Editing a minibinder against a SnoaL-like protein

The target is a SnoaL-like domain-containing protein from Cyanobacteriota.

Target sequence: MSKIDLVKKAFELVEANNVDDYIKGFTEDAIYKISNLDPVIGPAAIKEFAAPIMDNFTSVTHDIKNMWEQGDIVFAEMIVVYNRKDGKSFDIPALDIIEFEGDKVKKLQSFIDVSPIFA

Starting binder sequence: GKKHSKLIFKNPSDEAFKKFVRDLVEYFEENGLLVMKSTEAIKEALKKVAKNNPDVEVIVIEED

Computed backbone of the complex, before any changes:
């Protein structure tokens, strides 16, 4: 399975709100970095970060525009579509840079401005 | 409306691509959320960082 395929599967797990299977794809010391926020380290912390945020949305989908795999790095450019529980919808441009160690994610860095989805 | 753009990388070495990624991360961290506000801003950031990374050829193709 290519690293691009692993990333696409990870996006599907997020979209299904399957955080438990999602975090199995990370190394024990994995770094989860969103824009200029402090990094989140390790699968348990990543789950604690991600799960409450998803409670605000009826759906989150990844509209992938470009993907590139080079060595242990996957580059993904997308529009992330957030449908909030109050009925509002947001199309947010994002760039993910994902570094693998074997078949597990060692670092996920997402460049995304999520401020509109919490307004 | 906004134009759709495709990004094409012309097969850089793994080391060249890692440097490009590191420089891109630094660029976004230095310039903050303004460069993340639109697809166009993200693409412009990619082009600017690519200019200082000659071993990574990034082509942006505009689609109508």
């Amino acid at each position: 399975m290519s690293k691009i395929d692993l990333v696409k599967k990870a996006f599907e797990l997020v979209e299904a709100n399957n955080v438990d299977d999602y975090i199995k794809g990370f190394t024990e010391d994995a770094i989860y970095k969103i824009s200029n926020l402090d990094p989140v380290i390790g699968p348990a912390a990543i789950k604690e970060f991600a799960a409450p945020i998803m409670d605000n949305f009826t759906s989150v989908t990844h509209d992938i525009k470009n993907m590139w795999e080079q060595g242990d790095i996957v580059f993904a450019e997308m529009i992330v579509v957030y449908n909030r529980k109050d009925g509002k919808s947001f199309d947010i441009p994002a760039l993910d840079i994902i570094e693998f160690e074997g078949d597990k994610v060692k670092k996920l860095q997402s460049f995304i401005d999520v401020s509109p989805i919490f307004a | 409306g906004k134009k759709h753009s495709k990004l094409i990388f012309k097969n850089p070495s793994d080391e060249a691509f890692k440097k490009f990624v590191r420089d891109l991360v630094e660029y976004f961290e230095e310039n903050g959320l303004l460069v993340m506000k639109s697809t166009e801003a993200i693409k412009e950031a990619l082009k600017k960082v690519a200019k200082n990374n000659p071993d990574v050829e990034v082509i942006v193709i505009e689609e109508d």

All structures and binding outcomes described here are computed predictions, not measurements.

In round 1, F9L+E29L+L46A is predicted to reduce affinity, and the starting design remains the baseline. There, the binder's strand residue Phe9 rests against the target's Trp68 and Phe75, and Leu46, in the third helix, also meets Phe75. Glu29, in the first helix, only grazes the target's Lys33 and Gln109. The variant cannot be placed reliably, so its contacts are unknown, but shrinking these hydrophobic side chains may leave the aromatic patch poorly covered.

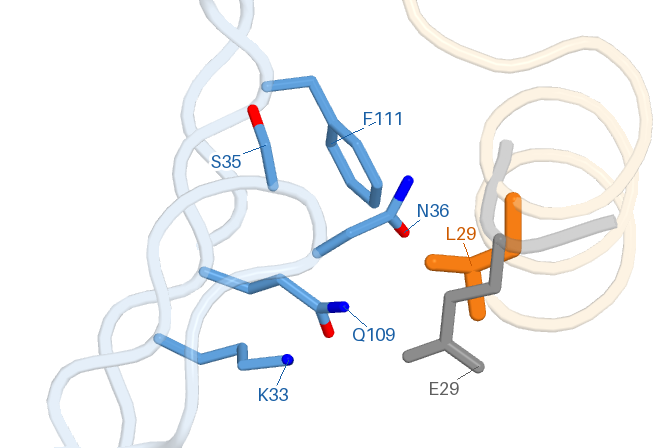
E29L beside the target's Lys33, Asn36 and Gln109, with the old side chain gray, the new one orange and target residues blue. These views use one predicted model apiece and draw its polar contacts as dashes; the text goes by what most predictions agree on, which may be fewer bonds.

Round 2 tests L7M+N11M+L33Y, which is predicted to perform worse than the baseline. The binder's Met7 keeps the strand's backbone hydrogen bond to the target's Asn66, but leaves Phe75 for Asn66 and Glu77. In the following loop, Met11 settles against the target's Trp68, while Tyr33 in the second helix touches the target's Asp113 as leucine did. With the binder's first helix also gaining contact with target Phe75, the contacts offer no clear explanation.

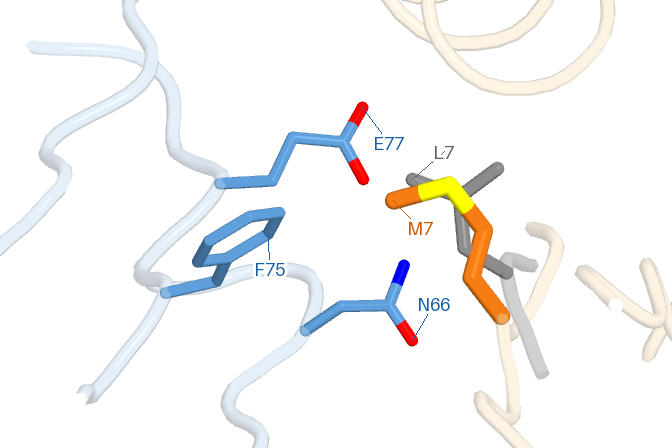
L7M with the target's Asn66, Phe75 and Glu77.

Carrying P12L+V25I+L46F in round 3, the modelled complex appears about as stable as the baseline, which is kept. The binder's Ile25, in the first helix, trades the target's Gln109 for the hydrophobic Ile97, and Phe46 extends to the target's Leu95. Binder loop residue 12 loses its backbone hydrogen bond to target Gln70, though neighboring Ser13 makes one instead, and binder Lys37 loses its salt bridge to target Asp113. Gains and losses may cancel.

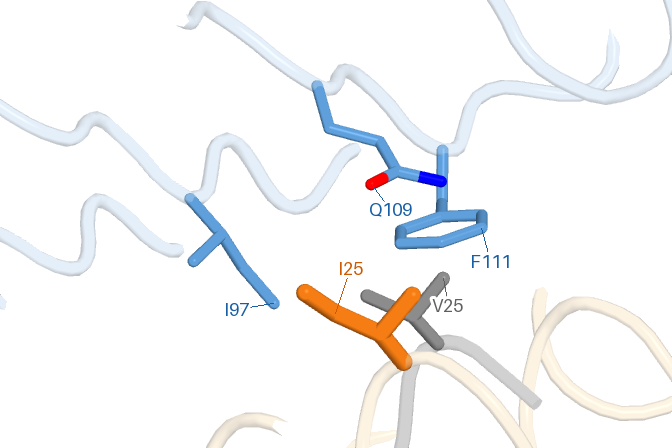
V25I with the target's Ile97, Gln109 and Phe111.

What L24P+L33F produces in round 4 is far weaker predicted binding. No dependable binding arrangement emerges. The binder's Leu24 only brushed the target's Phe75, Leu95 and Ile97, but it lies within the first helix, where proline would remove a backbone hydrogen bond. A distorted helix is a plausible cause, although the bulkier ring at binder position 33 may contribute.

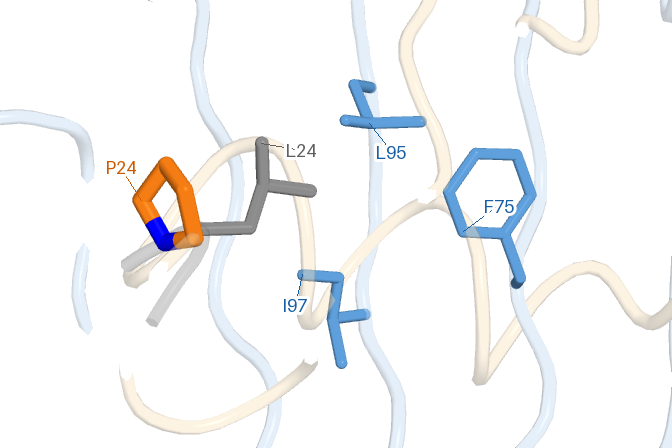
L24P, overlaid on the earlier design's pose, with the target's Phe75, Leu95 and Ile97.

Round 5 compares the baseline with S38A+T39R, and the better predicted binder is the baseline. Binder loop residue 38 stays marginal to the interface. Next to it in the third helix, Arg39 reaches the target's Lys65 and Ile79 and forms a salt bridge with Glu77, where threonine made only faint contact. However, the binder's Met36 leaves the target's Ser35 and Ile112, and its Ile42 leaves target Pro93. The new charge pair may not repay that lost packing.

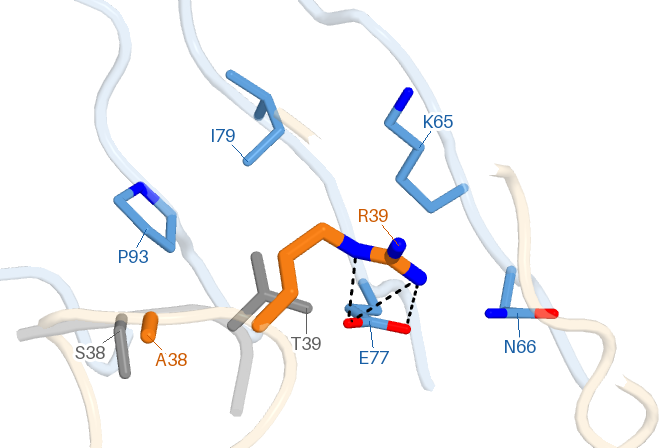
S38A+T39R with the target's Lys65, Glu77, Ile79 and Pro93.

As a variant of the baseline, round 6's L33P+T39L is a stronger predicted binder, and it becomes the new baseline. The binder's Leu39 nestles among the target's Lys65, Glu77, Ile79 and Pro93, whose nonpolar portions plausibly suit leucine. Pro33 draws back from the target's Asp113, and binder Lys37 loses its salt bridge there. The binder's Phe17 and Phe20 also gain contact with target Phe75. Better filling at position 39 is an appealing explanation, but neither edit is tested alone.

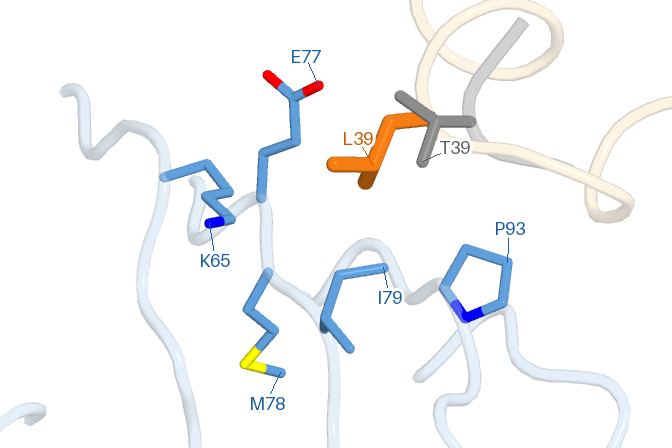
T39L with the target's Lys65, Glu77, Ile79 and Pro93.

In round 7, M36V+E63V is predicted to be roughly affinity-neutral and is not carried forward. The binder's Val36, in the second helix, touches the target's Phe111 and Ile112 just as methionine did, suggesting that a short hydrophobic side chain is enough. Binder position 63, in the second strand, makes no lasting contact in either form.

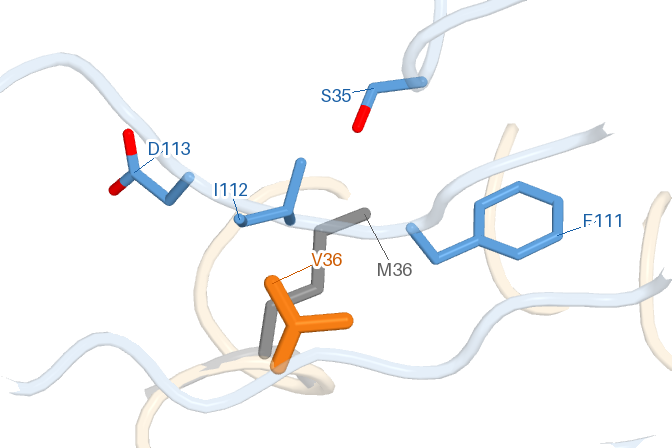
M36V with the target's Phe111, Ile112 and Asp113.

Round 8's I8E+P12N is predicted to perform on a par with the baseline, which stays. The binder's strand residue 8 still lies against the target's Trp68 as glutamate. Asn12 gives up proline's packing and backbone hydrogen bond with target Gln70, while binder Glu29 gains a hydrogen bond to target Gln109. The loop contact appears dispensable, or at least replaceable.

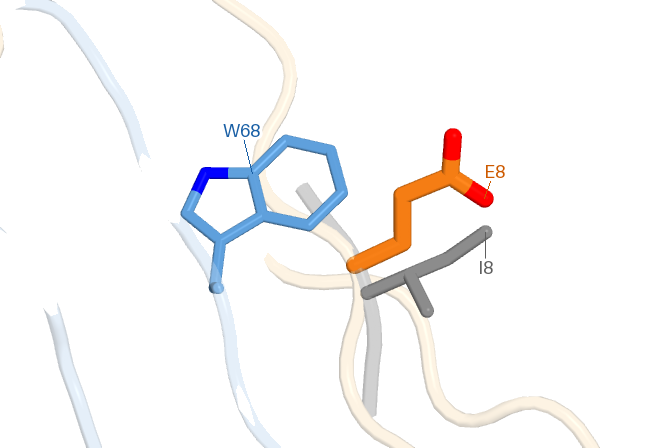
I8E with the target's Trp68.

With L7M+F9L+E29A in round 9, the modelled complex appears less stable than the baseline. The binder's Met7 picks up the target's Trp68, but Leu9 holds only Trp68 and no longer reaches Phe75. Ala29 keeps a backbone hydrogen bond to the target's Asn36 while losing glutamate's packing there. Binder Leu46 also slips off target Phe75. Reduced coverage of that ring may matter, though all three positions were also edited in earlier losing rounds, so the blame cannot be assigned.

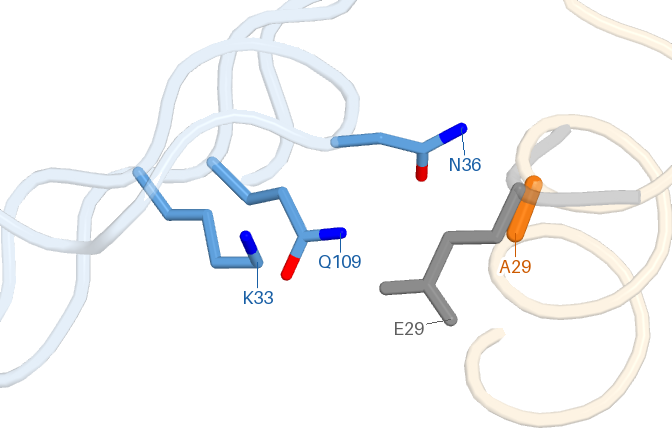
E29A with the target's Lys33, Asn36 and Gln109.

In round 10, V25I+F28L+M36V yields tighter predicted binding and becomes the baseline. The binder's Ile25 again swaps the target's Gln109 for Ile97 while holding Phe111. Leu28, one helical turn along, releases target Leu95 but keeps Phe111, and Val36 preserves methionine's contacts. Binder Leu24 now meets target Ile97, and binder Glu29 forms a salt bridge with target Lys33. V25I and M36V each appeared in neutral rounds, so the gain may come from F28L or from the three fitting together around the target's Phe111.

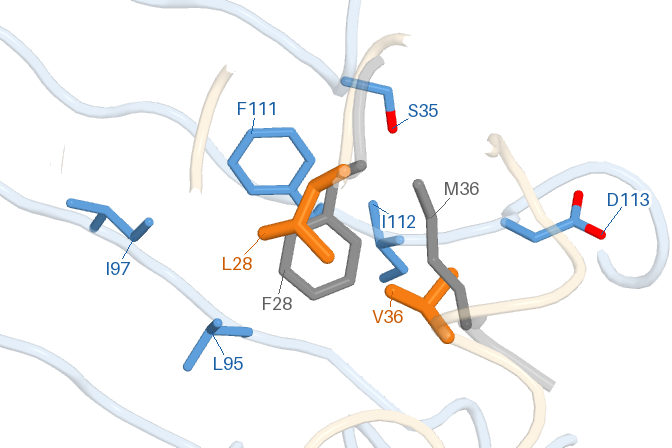
F28L+M36V with the target's Leu95, Ile97, Phe111 and Ile112.

Between the baseline and round 11's K6R+F17N, the better predicted binder is the baseline. The binder's Phe17, in the first helix, spans the target's Trp68, Gln70, Ile73 and Phe75, whereas Asn17 retains only Gln70. In the binder's strand, Arg6 gains target Trp68, but Leu7 loses its backbone hydrogen bond to target Asn66. A small polar amide is probably a poor substitute for a ring on this largely hydrophobic surface.

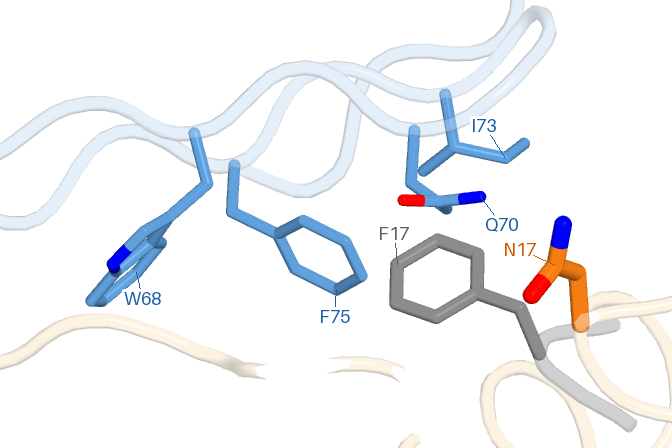
F17N with the target's Trp68, Gln70, Ile73 and Phe75.

Round 12's variant, I8V+E29P, is a far weaker predicted binder than the baseline. The binder's Val8 scarcely reaches the target's Trp68. Pro29 forfeits glutamate's salt bridge with the target's Lys33 and its hydrogen bonds to Asn36 and Gln109, leaving only a glancing contact with Phe111. Proline cannot supply those side-chain interactions and may also disturb the helix, making it the likelier culprit.

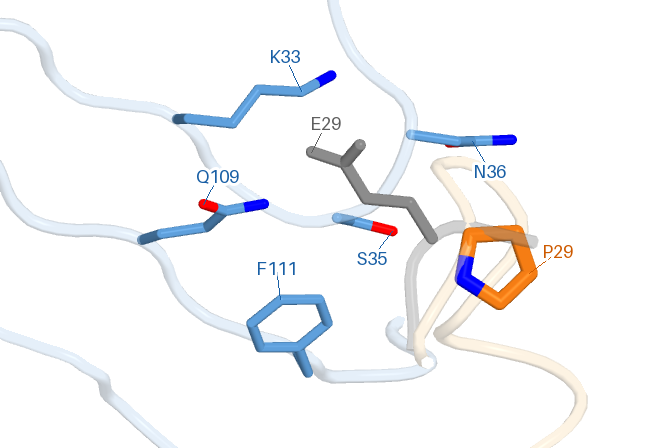
E29P with the target's Lys33, Asn36, Gln109 and Phe111.

In round 13, P33Y+V36R is predicted to reduce affinity sharply. The binder's Tyr33 moves away from the target's Asp113 to lie against Ser35, Asn36 and Phe111, hydrogen bonding to the Ser35 backbone. Binder Arg36 abandons the target's Phe111 and Ile112, and binder Glu29 loses its bonds to target Lys33 and Asn36. The charge probably suits that hydrophobic spot poorly, and the tyrosine may crowd the polar network.

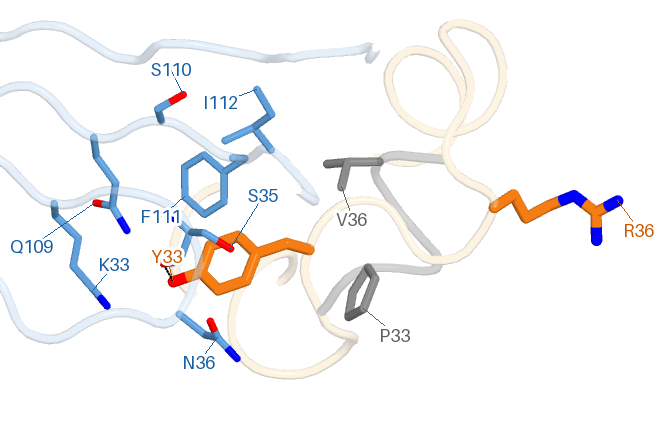
P33Y+V36R with the target's Lys33, Ser35, Asn36, Phe111 and Ile112.

Round 14 tests I8K+S13A+L28N, which is predicted to perform far worse than the baseline. The binder's Lys8 still touches target Trp68, and Ala13 loses only a faint contact with target Gln70. Asn28 remains against the target's Phe111, but binder Ile25 leaves target Ile97 and binder Glu29 loses its salt bridge. Placing an amide in this hydrophobic cluster may be costly even though its own contact survives.

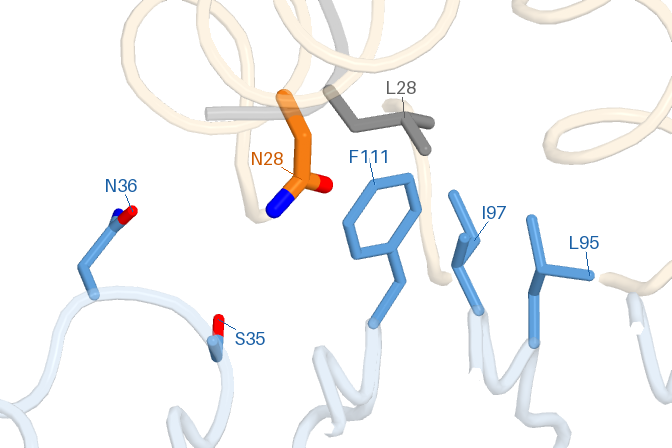
L28N with the target's Leu95, Ile97 and Phe111.

Carrying S5E+E26K+V36T in round 15, the modelled complex appears about as stable as the baseline, which is retained. The binder's strand residue 5 loses its backbone hydrogen bond to target Asn66, and position 26 stays clear of the target. Thr36, shaped much like valine, keeps the target's Phe111 but not Ile112. Binder Glu29 loses its salt bridge here too, so that bond alone is unlikely to explain the earlier drops.

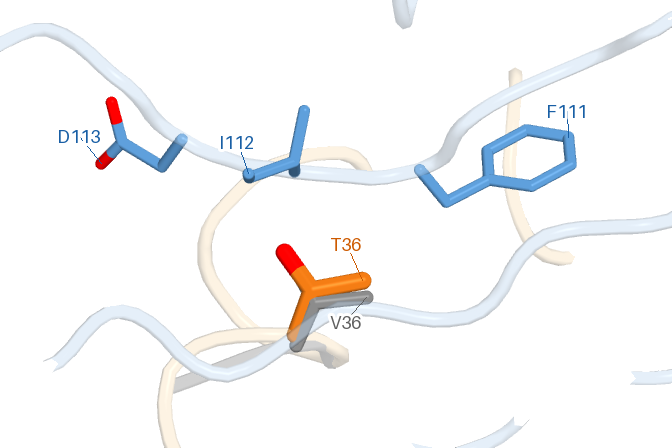
V36T with the target's Phe111, Ile112 and Asp113.

What P12R+I25W+V36M produces in round 16 is much weaker predicted binding. The binder's Arg12 lets go of target Gln70, and Met36 adds the target's Ser35 and Asp113 to valine's contacts. Trp25 leaves the target's Ile97 and Phe111 for the polar Lys33, Lys107 and Gln109. Since earlier baselines carried Met36 and round 8 tolerated losing the loop contact, an oversized tryptophan is the leading suspect.

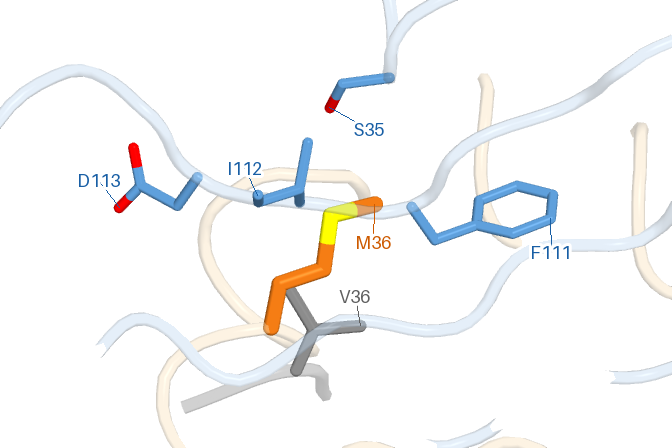
V36M with the target's Ser35, Phe111, Ile112 and Asp113.

Of the baseline and round 17's I8V+S13T, neither is clearly the better predicted binder, so the baseline stands. The binder's Val8 stays against target Trp68, and Thr13 skims target Gln70 as serine did. Tolerance of I8V here strengthens the inference that E29P caused the drop in round 12.

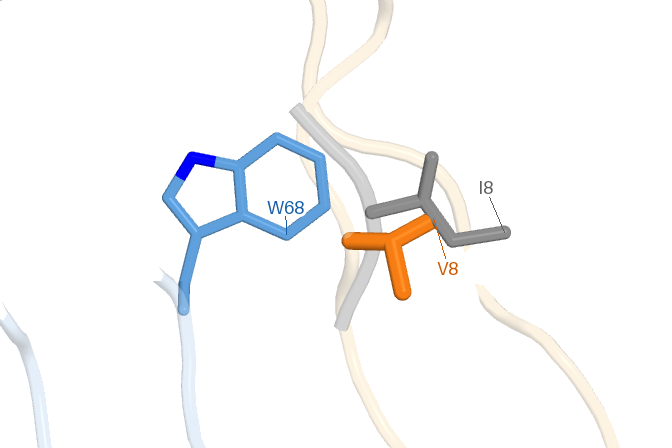
I8V with the target's Trp68.

Round 18's variant, N11W+E29Y+I42V, is a far weaker predicted binder. Its position on the target is too uncertain to read contacts from. The edits enlarge a binder loop residue that had no steady contact, replace Glu29, and shorten Ile42, which lay in the third helix against the target's Pro93, Ala94 and Leu95. Any could contribute, although every variant lacking binder Glu29 has fared worse.

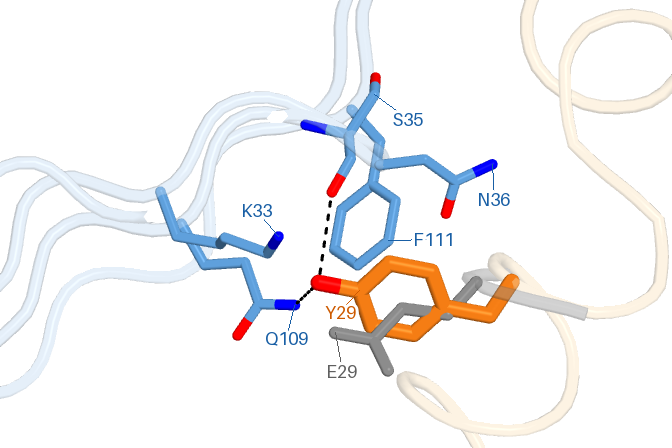
E29Y with the target's Lys33, Asn36, Gln109 and Phe111.

In round 19, V21A+L46M is predicted to enhance affinity and becomes the baseline. The binder's Ala21, in the first helix, gives up the target's Ile73 but keeps Phe75. Met46 spreads across the target's Trp68, Phe75 and Leu95, where leucine reached only Phe75. Binder Leu7 gains a backbone hydrogen bond to target Trp68, and binder Asp14 bonds to the backbone of target Gly71. The smaller alanine and flexible methionine may together let the binder settle more snugly, but their effects are not separated.

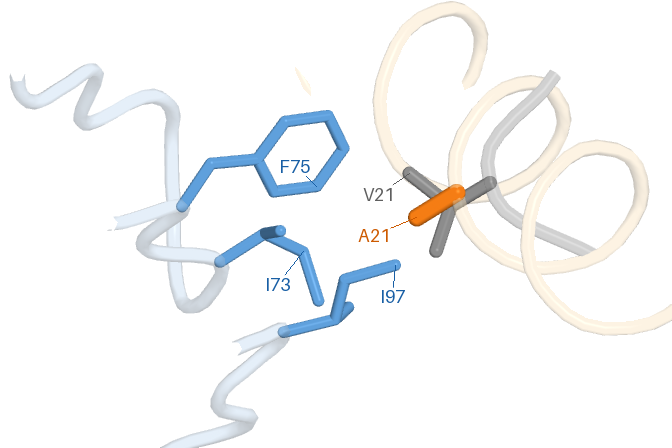
V21A with the target's Ile73, Phe75 and Ile97.

The best design overall carries V21A+V25I+F28L+L33P+M36V+T39L+L46M. It is predicted to bind far better than the starting design, and its interface is modelled with confidence.

Final binder sequence: GKKHSKLIFKNPSDEAFKKFARDLIEYLEENGPLVVKSLEAIKEAMKKVAKNNPDVEVIVIEED

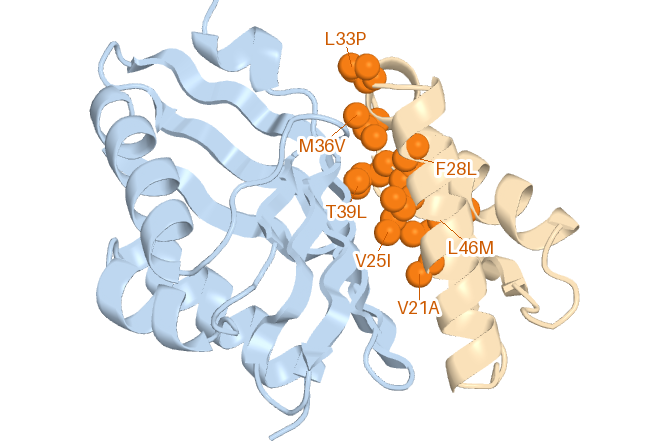
The whole final complex, with the target pale blue, the binder pale orange and side chains that differ from the start as orange spheres.

The predictions favor a binder that covers the target's strands with well-fitted hydrophobic side chains. Around the target's Trp68, Ile73 and Phe75, they favor aromatic rings at binder positions 9, 17 and 20, a small residue at 21 and methionine at 46. Around the target's Ile97, Phe111 and Ile112, they favor compact aliphatic residues at binder positions 24, 25, 28 and 36. The binder's Leu39 and Ile42 cover the target's Ile79 and Pro93 through Leu95.

Polar contacts frame this surface. The favored design keeps binder Glu29 facing the target's Lys33, Asn36 and Gln109, and the backbone of binder Leu7 paired with target Asn66 and Trp68. Its Lys18, Lys37 and Lys43 form salt bridges with the target's Glu99, Asp113 and Glu77, respectively. Binder positions 5, 8, 12, 13, 26 and 63 tolerate at least some change.

Because the edits came in groups, the warnings are inferences. In the binder, the predictions disfavor proline at 24 or 29, asparagine at 17 or 28, arginine at 36 or 39, tryptophan at 25 and aromatic rings at 33, where the favored design has proline.